Researcher: The target is a DUF2529 domain-containing protein from Bacillaceae.

Target sequence: MLKSYTTQLQHVFTTIRNEEETIADGARLLAQALVGNGNIYVCAGKPFASLAETIVHNQDTPGRIHFIPWYKKEQATAADRLLVLTDGSETEEDTSQLQQLLEAYIPLVFLGPAHPRLTFVEGMEDPIVITTPSSPIVPDYDGDRRGYPTEIAIIYAYQAIIFEILDMID

Starting minibinder: SERILRLLIFPLRRQAAELLEELREARRSGDPPKAEELLSAIVEVNRAARRAIRELNRDDDRERRRRRR

Structure prediction before any mutation:
């Protein structure tokens, strides 16, 4: 099982590397906070809140990248950028908070298997979306779905984002 | 369509690559205001490229804008 998972996980990583231009676009947008006077906030709803809190402690993470538990407009300013870990399962309330951030022209980058749908006013930018694989990748045993790459794929894409940010600020 | 992609998007991506070279030089020479200006320019060029791709896709196949509240 682990050997198969390891082999298939390399295809997951290749899929993410094939999105390198989107990852670079997102990282460059986020890096504006650090080159300026803002912060990058990493936030997530319920499925990824603990993951979001953990990954900001990656030793390659530069200063001024912080975890926040919620998508709160009053915590972010126009100098800030948000990286939102998501599978698209946000509540209506959480989605409304993200919508308010867009309407305040605070840039968002989505990272994960899916993202919530937001309504855009003409002239606003769509959020940059970095999509990661989440379907199970190990052959089924007794009808069970196994070998979910979800968290590993997000961590790998986060590392790719950090490398691109370091290119902008170092 | 495909001609619009080649006429608008490829030059924009090339421009972003050139600005990135200038950004690296500004950082090596210790010029933070220049580096900030160049990063902002890269972000704007990438935004223009994303808009052009989105508009090309709309023209090709009647795809609706995703607007949901």
């Amino acid at each position: 099982m682990l050997k198969s998972y390891t082999t298939q996980l390399q295809h997951v990583f290749t899929t993410i590397r094939n999105e390198e231009e989107t990852i670079a676009d997102g990282a460059r947008l986020l890096a504006q906070a650090l080159v300026g006077n803002g912060n990058i906030y990493v936030c997530a709803g319920k499925p990824f809140a603990s993951l979001a809190e953990t990954i900001v402690h990656n030793q390659d993470t530069p200063g001024r990248i912080h975890f926040i538990p919620w998508y709160k407009k009053e915590q972010a300013t126009a100098a800030d950028r948000l990286l939102v870990l998501t599978d698209g399962s946000e509540t209506e309330e959480d989605t409304s908070q993200l919508q308010q951030l867009l309407e305040a022209y605070i840039p968002l980058v989505f990272l994960g298997p899916a993202h919530p749908r937001l309504t855009f006013v003409e002239g606003m930018e769509d959020p940059i979306v970095i999509t990661t694989p989440s379907s199970p990748i190990v052959p089924d045993y007794d009808g069970d779905r196994r070998g979910y790459p979800t968290e590993i794929a997000i961590i790998y894409a986060y590392q790719a984002i950090i490398f691109e940010i370091l290119d902008m600020i170092d | 369509s495909e001609r619009i992609l080649r006429l608008l998007i490829f030059p924009l991506r090339r421009q972003a690559a050139e600005l990135l070279e200038e950004l690296r030089e500004a950082r090596r020479s210790g010029d933070p205001p220049k580096a900030e200006e160049l990063l902002s320019a890269i972000v704007e060029v990438n935004r223009a490229a994303r808009r052009a791709i989105r508009e090309l896709n709309r023209d090709d196949d009647r795809e609706r804008r995703r607007r949901r509240r």

Modeller: All structures and outcomes here are computed rather than measured, with each design judged at its predicted interface.

Researcher: What does L20->E, in the binder's first helix, do?

Modeller: It gives a predicted loss. The mutation trades a hydrophobic side chain for a negative charge, but neither this candidate nor the starting design settles reliably on the target, so contacts cannot explain the difference. The start remains the parent sequence.

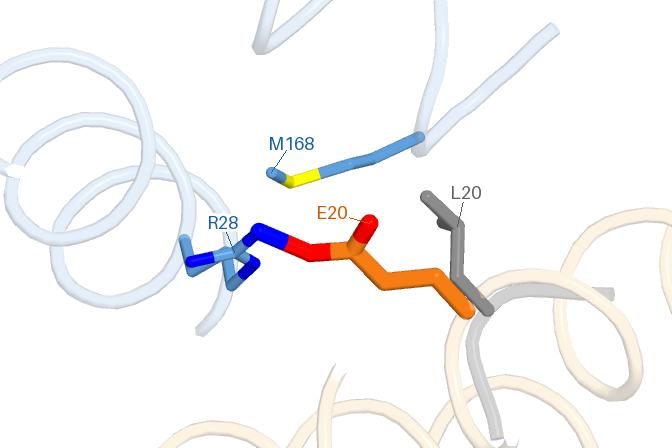
L20->E near target R28 and M168, with the old side chain gray, the new one orange and target residues blue. Dashes in these pictures mark polar contacts in a single prediction; the discussion ignores those that don't recur across predictions.

Researcher: And R68->Q, in the binder's tail?

Modeller: The score is essentially unchanged. This removes one positive charge from an arginine-rich stretch, and the glutamine makes no consistent contact with the target. The mutation is not kept.

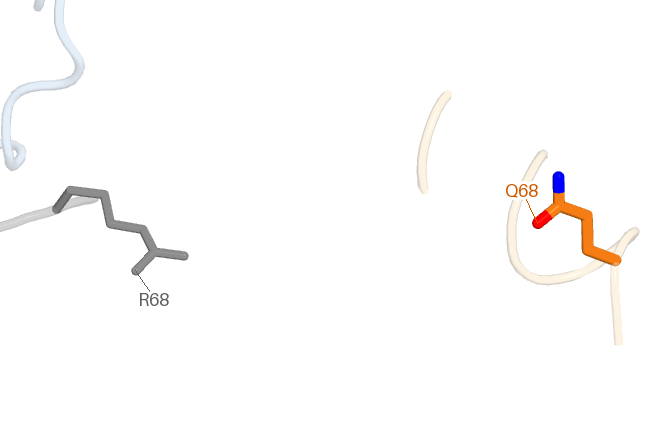
R68->Q, with the old binder overlaid on the new pose and no target residue near enough to draw.

Researcher: What about L23->F, in the first helix?

Modeller: That brings a large predicted gain. Where the parent had no dependable placement, the candidate docks with F23 against target V35 and M168. Both are hydrophobic, and a broad aromatic ring plausibly covers them better than leucine can. This becomes the parent sequence.

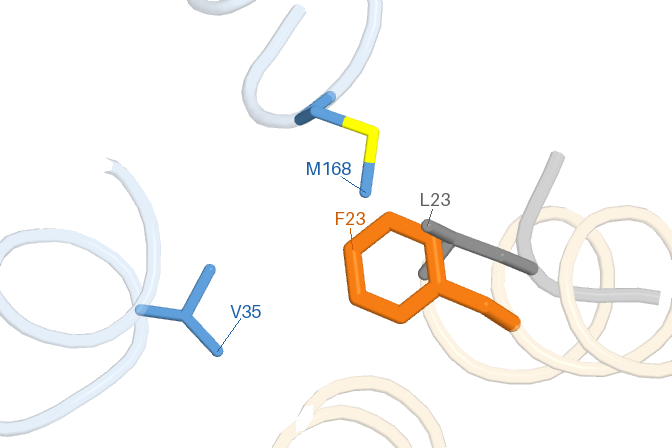
L23->F with target V35 and M168.

Researcher: How does N46->I + R47->A + I53->Q, all in the second helix, compare?

Modeller: It is far superior by the score. Binder N46 touched target D25 and hydrogen-bonded to it. Isoleucine gives up that bond but lies against both D25 and R28 of the target, and binder L20 and I42 now reach R28 too. Arginine has a long hydrocarbon stem beneath its charge, so nonpolar side chains gathering around it may be the benefit. Binder position 47 touches target E125 before and after, while 53 stays off the interface. This candidate alone cannot divide the credit, and all three mutations enter the parent sequence.

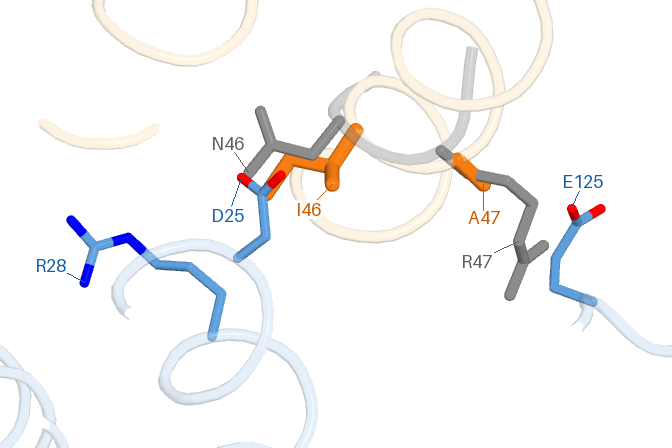
N46->I and R47->A with target D25, R28 and E125.

Researcher: What happens with R24->F + L39->V + V43->A?

Modeller: There is a large predicted loss, and the binder no longer docks convincingly. In the parent, binder R24 forms a salt bridge with target D167, though it also sits near the positive R28. Binder L39 nestles among target R28, A31, Q32, V35 and M168, and binder V43 meets L29 and Q32. Removing the charge and shrinking two hydrophobic side chains could each hurt, and their effects cannot be separated. The parent stays.

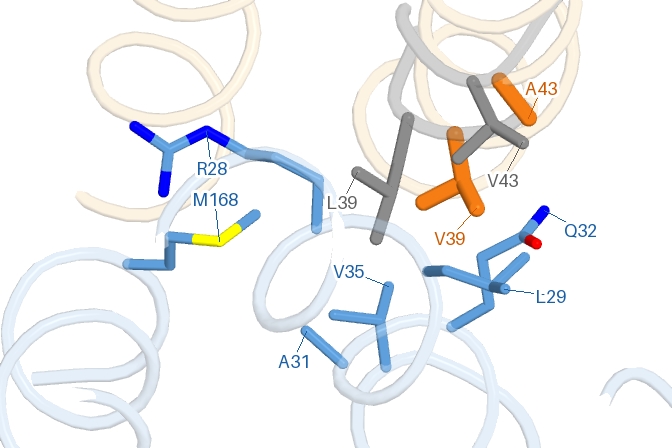
L39->V and V43->A overlaid on the parent's pose, with target R28, L29, A31, Q32, V35 and M168.

Researcher: Suppose A47->R restores the original arginine.

Modeller: The result is level with the parent. Either side chain touches target E125, and a new salt bridge from binder R54 to target D126 brings no net benefit. The earlier gain therefore seems to owe little to R47->A, leaving N46->I, at the interface, a likelier source than I53->Q. Alanine stays.

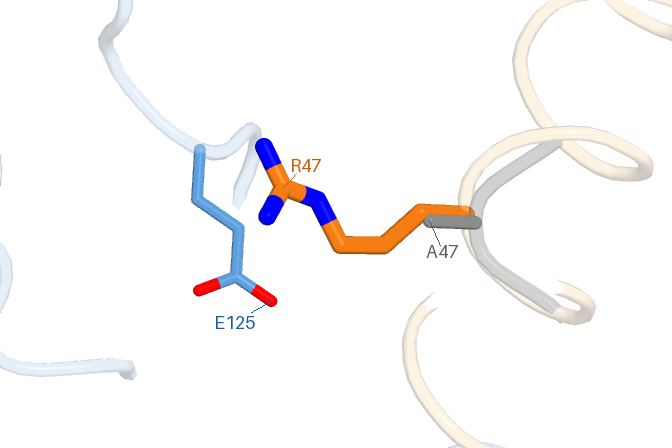
A47->R with target E125.

Researcher: And I46->L, in the second helix?

Modeller: That candidate is inferior by the score. Leucine still meets target D25 and R28, but elsewhere binder R13 loses its salt bridge to target E21. The two isomers branch at different carbons, so the change in shape may shift how the binder sits. Isoleucine is retained.

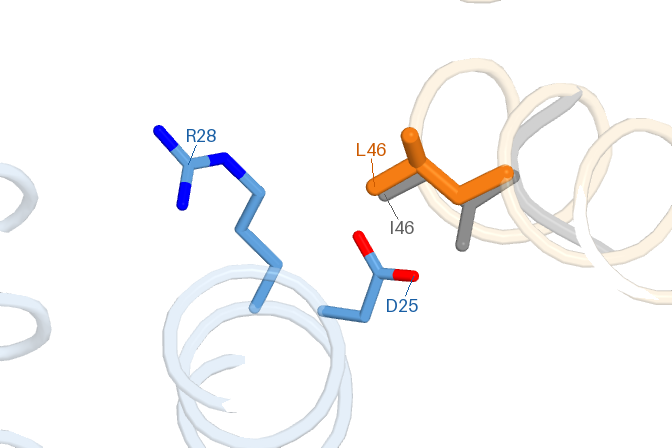
I46->L with target D25 and R28.

Researcher: What comes of E36->F, in the same helix?

Modeller: Neither a gain nor a loss is predicted. The binder's glutamate rests against target V35, and phenylalanine keeps that contact while reaching G36 in the adjoining target loop. Since an acid and an aromatic ring do equally well, this is probably a tolerant position at the rim. The parent keeps E36.

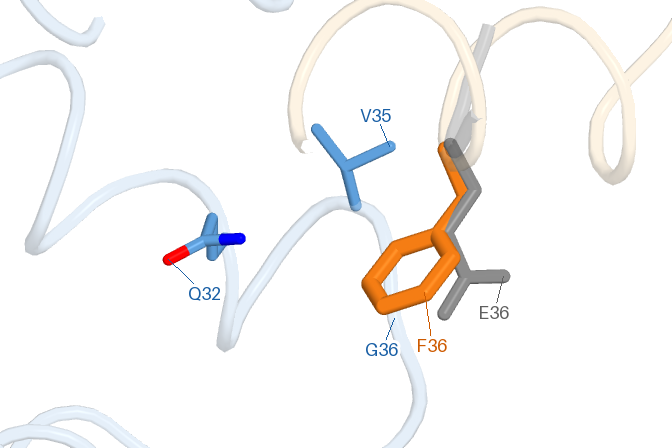
E36->F with target Q32, V35 and G36.

Researcher: How does F23->E + V43->L + R50->M fare?

Modeller: It is far inferior by the score, with no reliable docking. A charge replaces the ring that covered target V35 and M168, and a larger side chain must fit against target L29 and Q32. Binder R50 lay along target D25 and I128 and paired with the charge of D25, which neutral methionine cannot do. Any of these could be responsible, and none is kept.

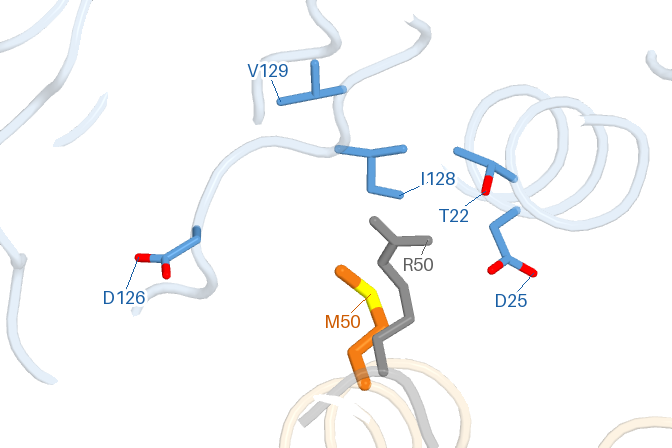
R50->M overlaid on the parent's pose, with target T22, D25, D126, I128 and V129.

Researcher: What about F10->A + A49->R + D59->A?

Modeller: The combination yields a predicted loss. Binder positions 10 and 59 have no lasting target contact in either form. Position 49 had none as alanine, but arginine forms salt bridges with target E21 and D25. Meanwhile, binder R13 loses its bridge to D25 and its close fit against E21, and binder L20 leaves target R28. The two arginines may be competing for the same acids, although the alanine mutations could also matter. The parent is unchanged.

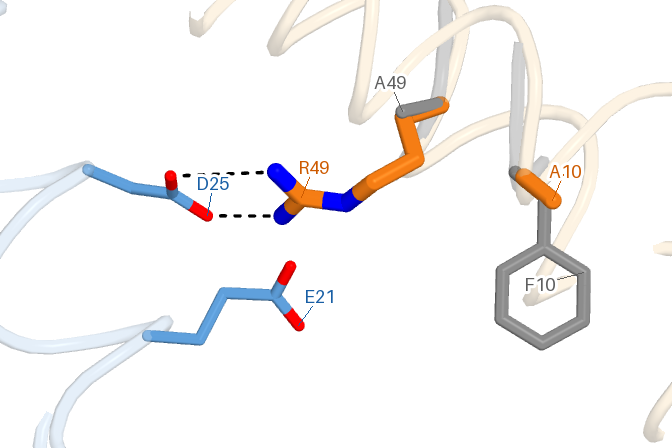
A49->R and F10->A with target E21 and D25.

Researcher: What does A35->V do in the binder's second helix?

Modeller: A large predicted loss follows. The binder's alanine only grazes the target's V35, and with valine there the complex has no trustworthy arrangement. There may be no room for a branched side chain, and valine also favors helices less than alanine does. A35 stays.

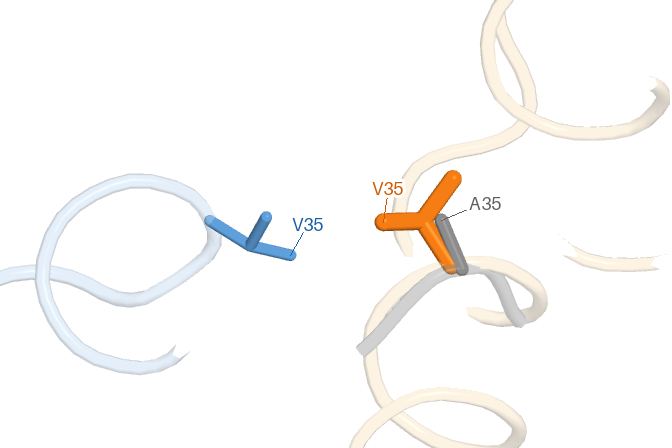
Binder A35->V overlaid on the parent's pose, with target V35.

Researcher: And L39->Y + S40->A + E44->R?

Modeller: By the score it is much inferior, and the docking becomes uncertain. Binder S40 only brushed target Q32, and E44 did not engage the target. Suspicion falls on position 39, where a bulky tyrosine with a polar tip must occupy leucine's place among target R28, A31, Q32, V35 and M168. Both candidates that alter L39 fare badly, but neither isolates it. The parent carries on.

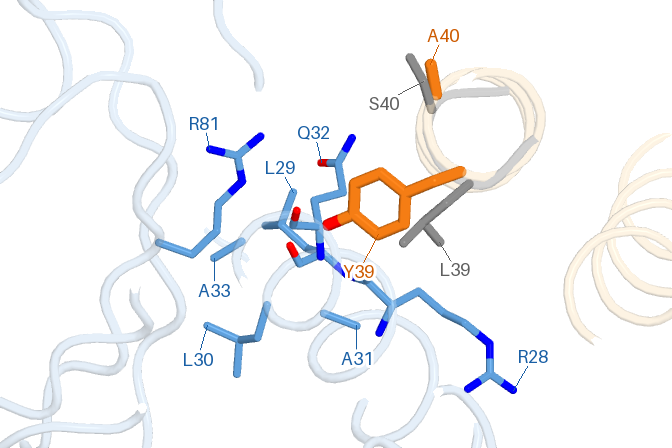
L39->Y and S40->A overlaid on the parent's pose, with target residues including R28, L29, A31 and Q32.

Researcher: What is the effect of R27->N, in the first helix?

Modeller: The predicted loss is large. Binder R27 leans on target I169 and hydrogen-bonds to its backbone, near the end of the target chain. Asparagine can donate hydrogen bonds too, but is probably too short to span that distance, and the candidate finds no settled position. Arginine is kept.

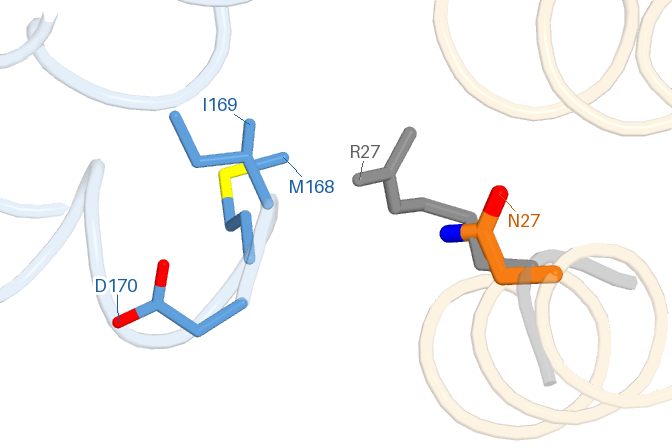
R27->N overlaid on the parent's pose, with target M168, I169 and D170.

Researcher: And R13->Y, earlier in that helix?

Modeller: This candidate comes out far inferior by the score. Binder R13 lies against target E21 and forms salt bridges with both E21 and D25. Tyrosine offers bulk but no positive charge, and a dependable pose disappears, suggesting that this acidic patch helps anchor the binder. R13 remains.

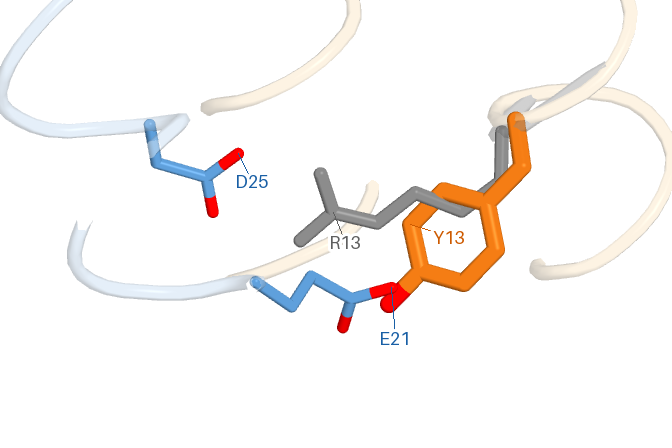
R13->Y overlaid on the parent's pose, with target E21 and D25.

Researcher: How about L12->Y + R24->K + E44->R?

Modeller: No real change is predicted. Binder K24 preserves the salt bridge with target D167 and rests against that residue, without arginine's close approach to the similarly charged target R28. Binder positions 12 and 44 stay clear of the target. Lysine seems an adequate substitute in this combination, but the parent is not replaced.

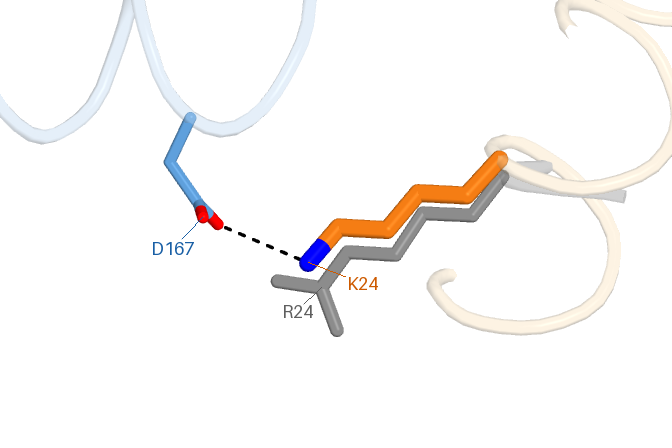
R24->K with target D167.

Researcher: What does L12->Y do alone?

Modeller: It produces a large predicted loss, leaving the binder without a reliable placement. The contacts do not explain this, since L12 has no regular target partner and the same tyrosine was tolerated alongside R24->K + E44->R. Its effect may depend on those mutations, or the prediction may be fragile. Leucine stays.

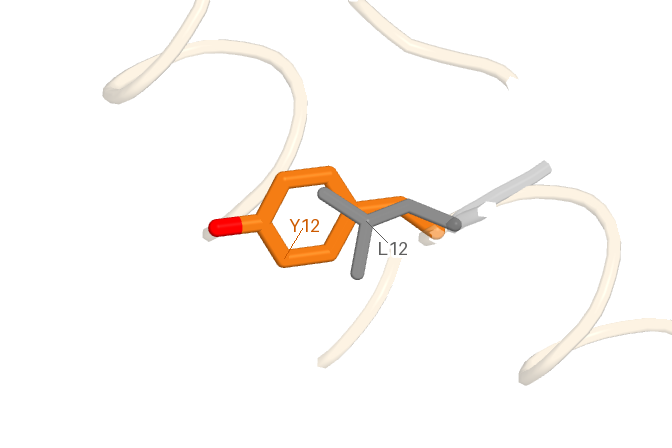
L12->Y overlaid on the parent's pose, with no target residue near enough to draw.

Researcher: And F23->H?

Modeller: Histidine is far inferior by the score, and the docking is no longer credible. It keeps a ring, but one smaller and more polar than the phenylalanine that covered target V35 and M168. Taken with the original leucine's poor showing, this suggests that the spot needs both breadth and hydrophobicity. F23 is retained.

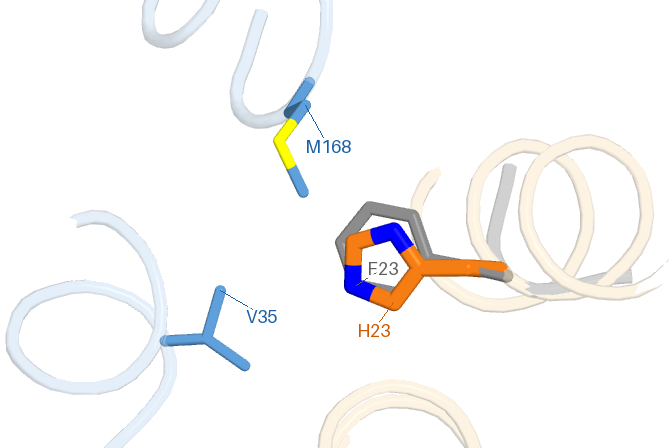
F23->H overlaid on the parent's pose, with target V35 and M168.

Researcher: Which design is best overall?

Modeller: The one carrying L23->F + N46->I + R47->A + I53->Q. It is far superior to the start by the score, and its interface is predicted with confidence.

Final sequence: SERILRLLIFPLRRQAAELLEEFREARRSGDPPKAEELLSAIVEVIAAARRAQRELNRDDDRERRRRRR

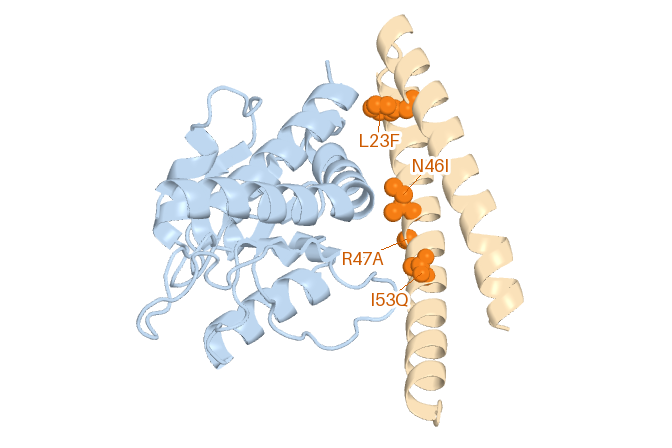
The final complex, with the target pale blue, the binder pale orange and side chains that differ from the start as orange spheres.

Researcher: What does this target want from a binder?

Modeller: The predictions favor a closely fitted hydrophobic center. On the binder, that means phenylalanine at 23 over target V35 and M168, with L39 beside it and V43 against target L29 and Q32, though those two were only changed in combinations. Binder L20, I42 and I46 gather around target R28, with isoleucine preferred to leucine at 46.

Around that center, they favor long, positive side chains. The clearest cases are binder R13, for target E21 and D25, and binder R27, for the backbone of target I169. Binder R24, or possibly lysine, pairs with target D167, R50 with target D25, and R51 with target E125, although R51 was never varied. Binder positions 36 and 47 appear tolerant.

They argue against a polar residue at binder position 23, valine in place of the small A35, and giving up arginine at 13 or 27. Resizing L39 and crowding a further arginine beside R13 look risky, and extra contacts alone do not guarantee stronger predicted binding.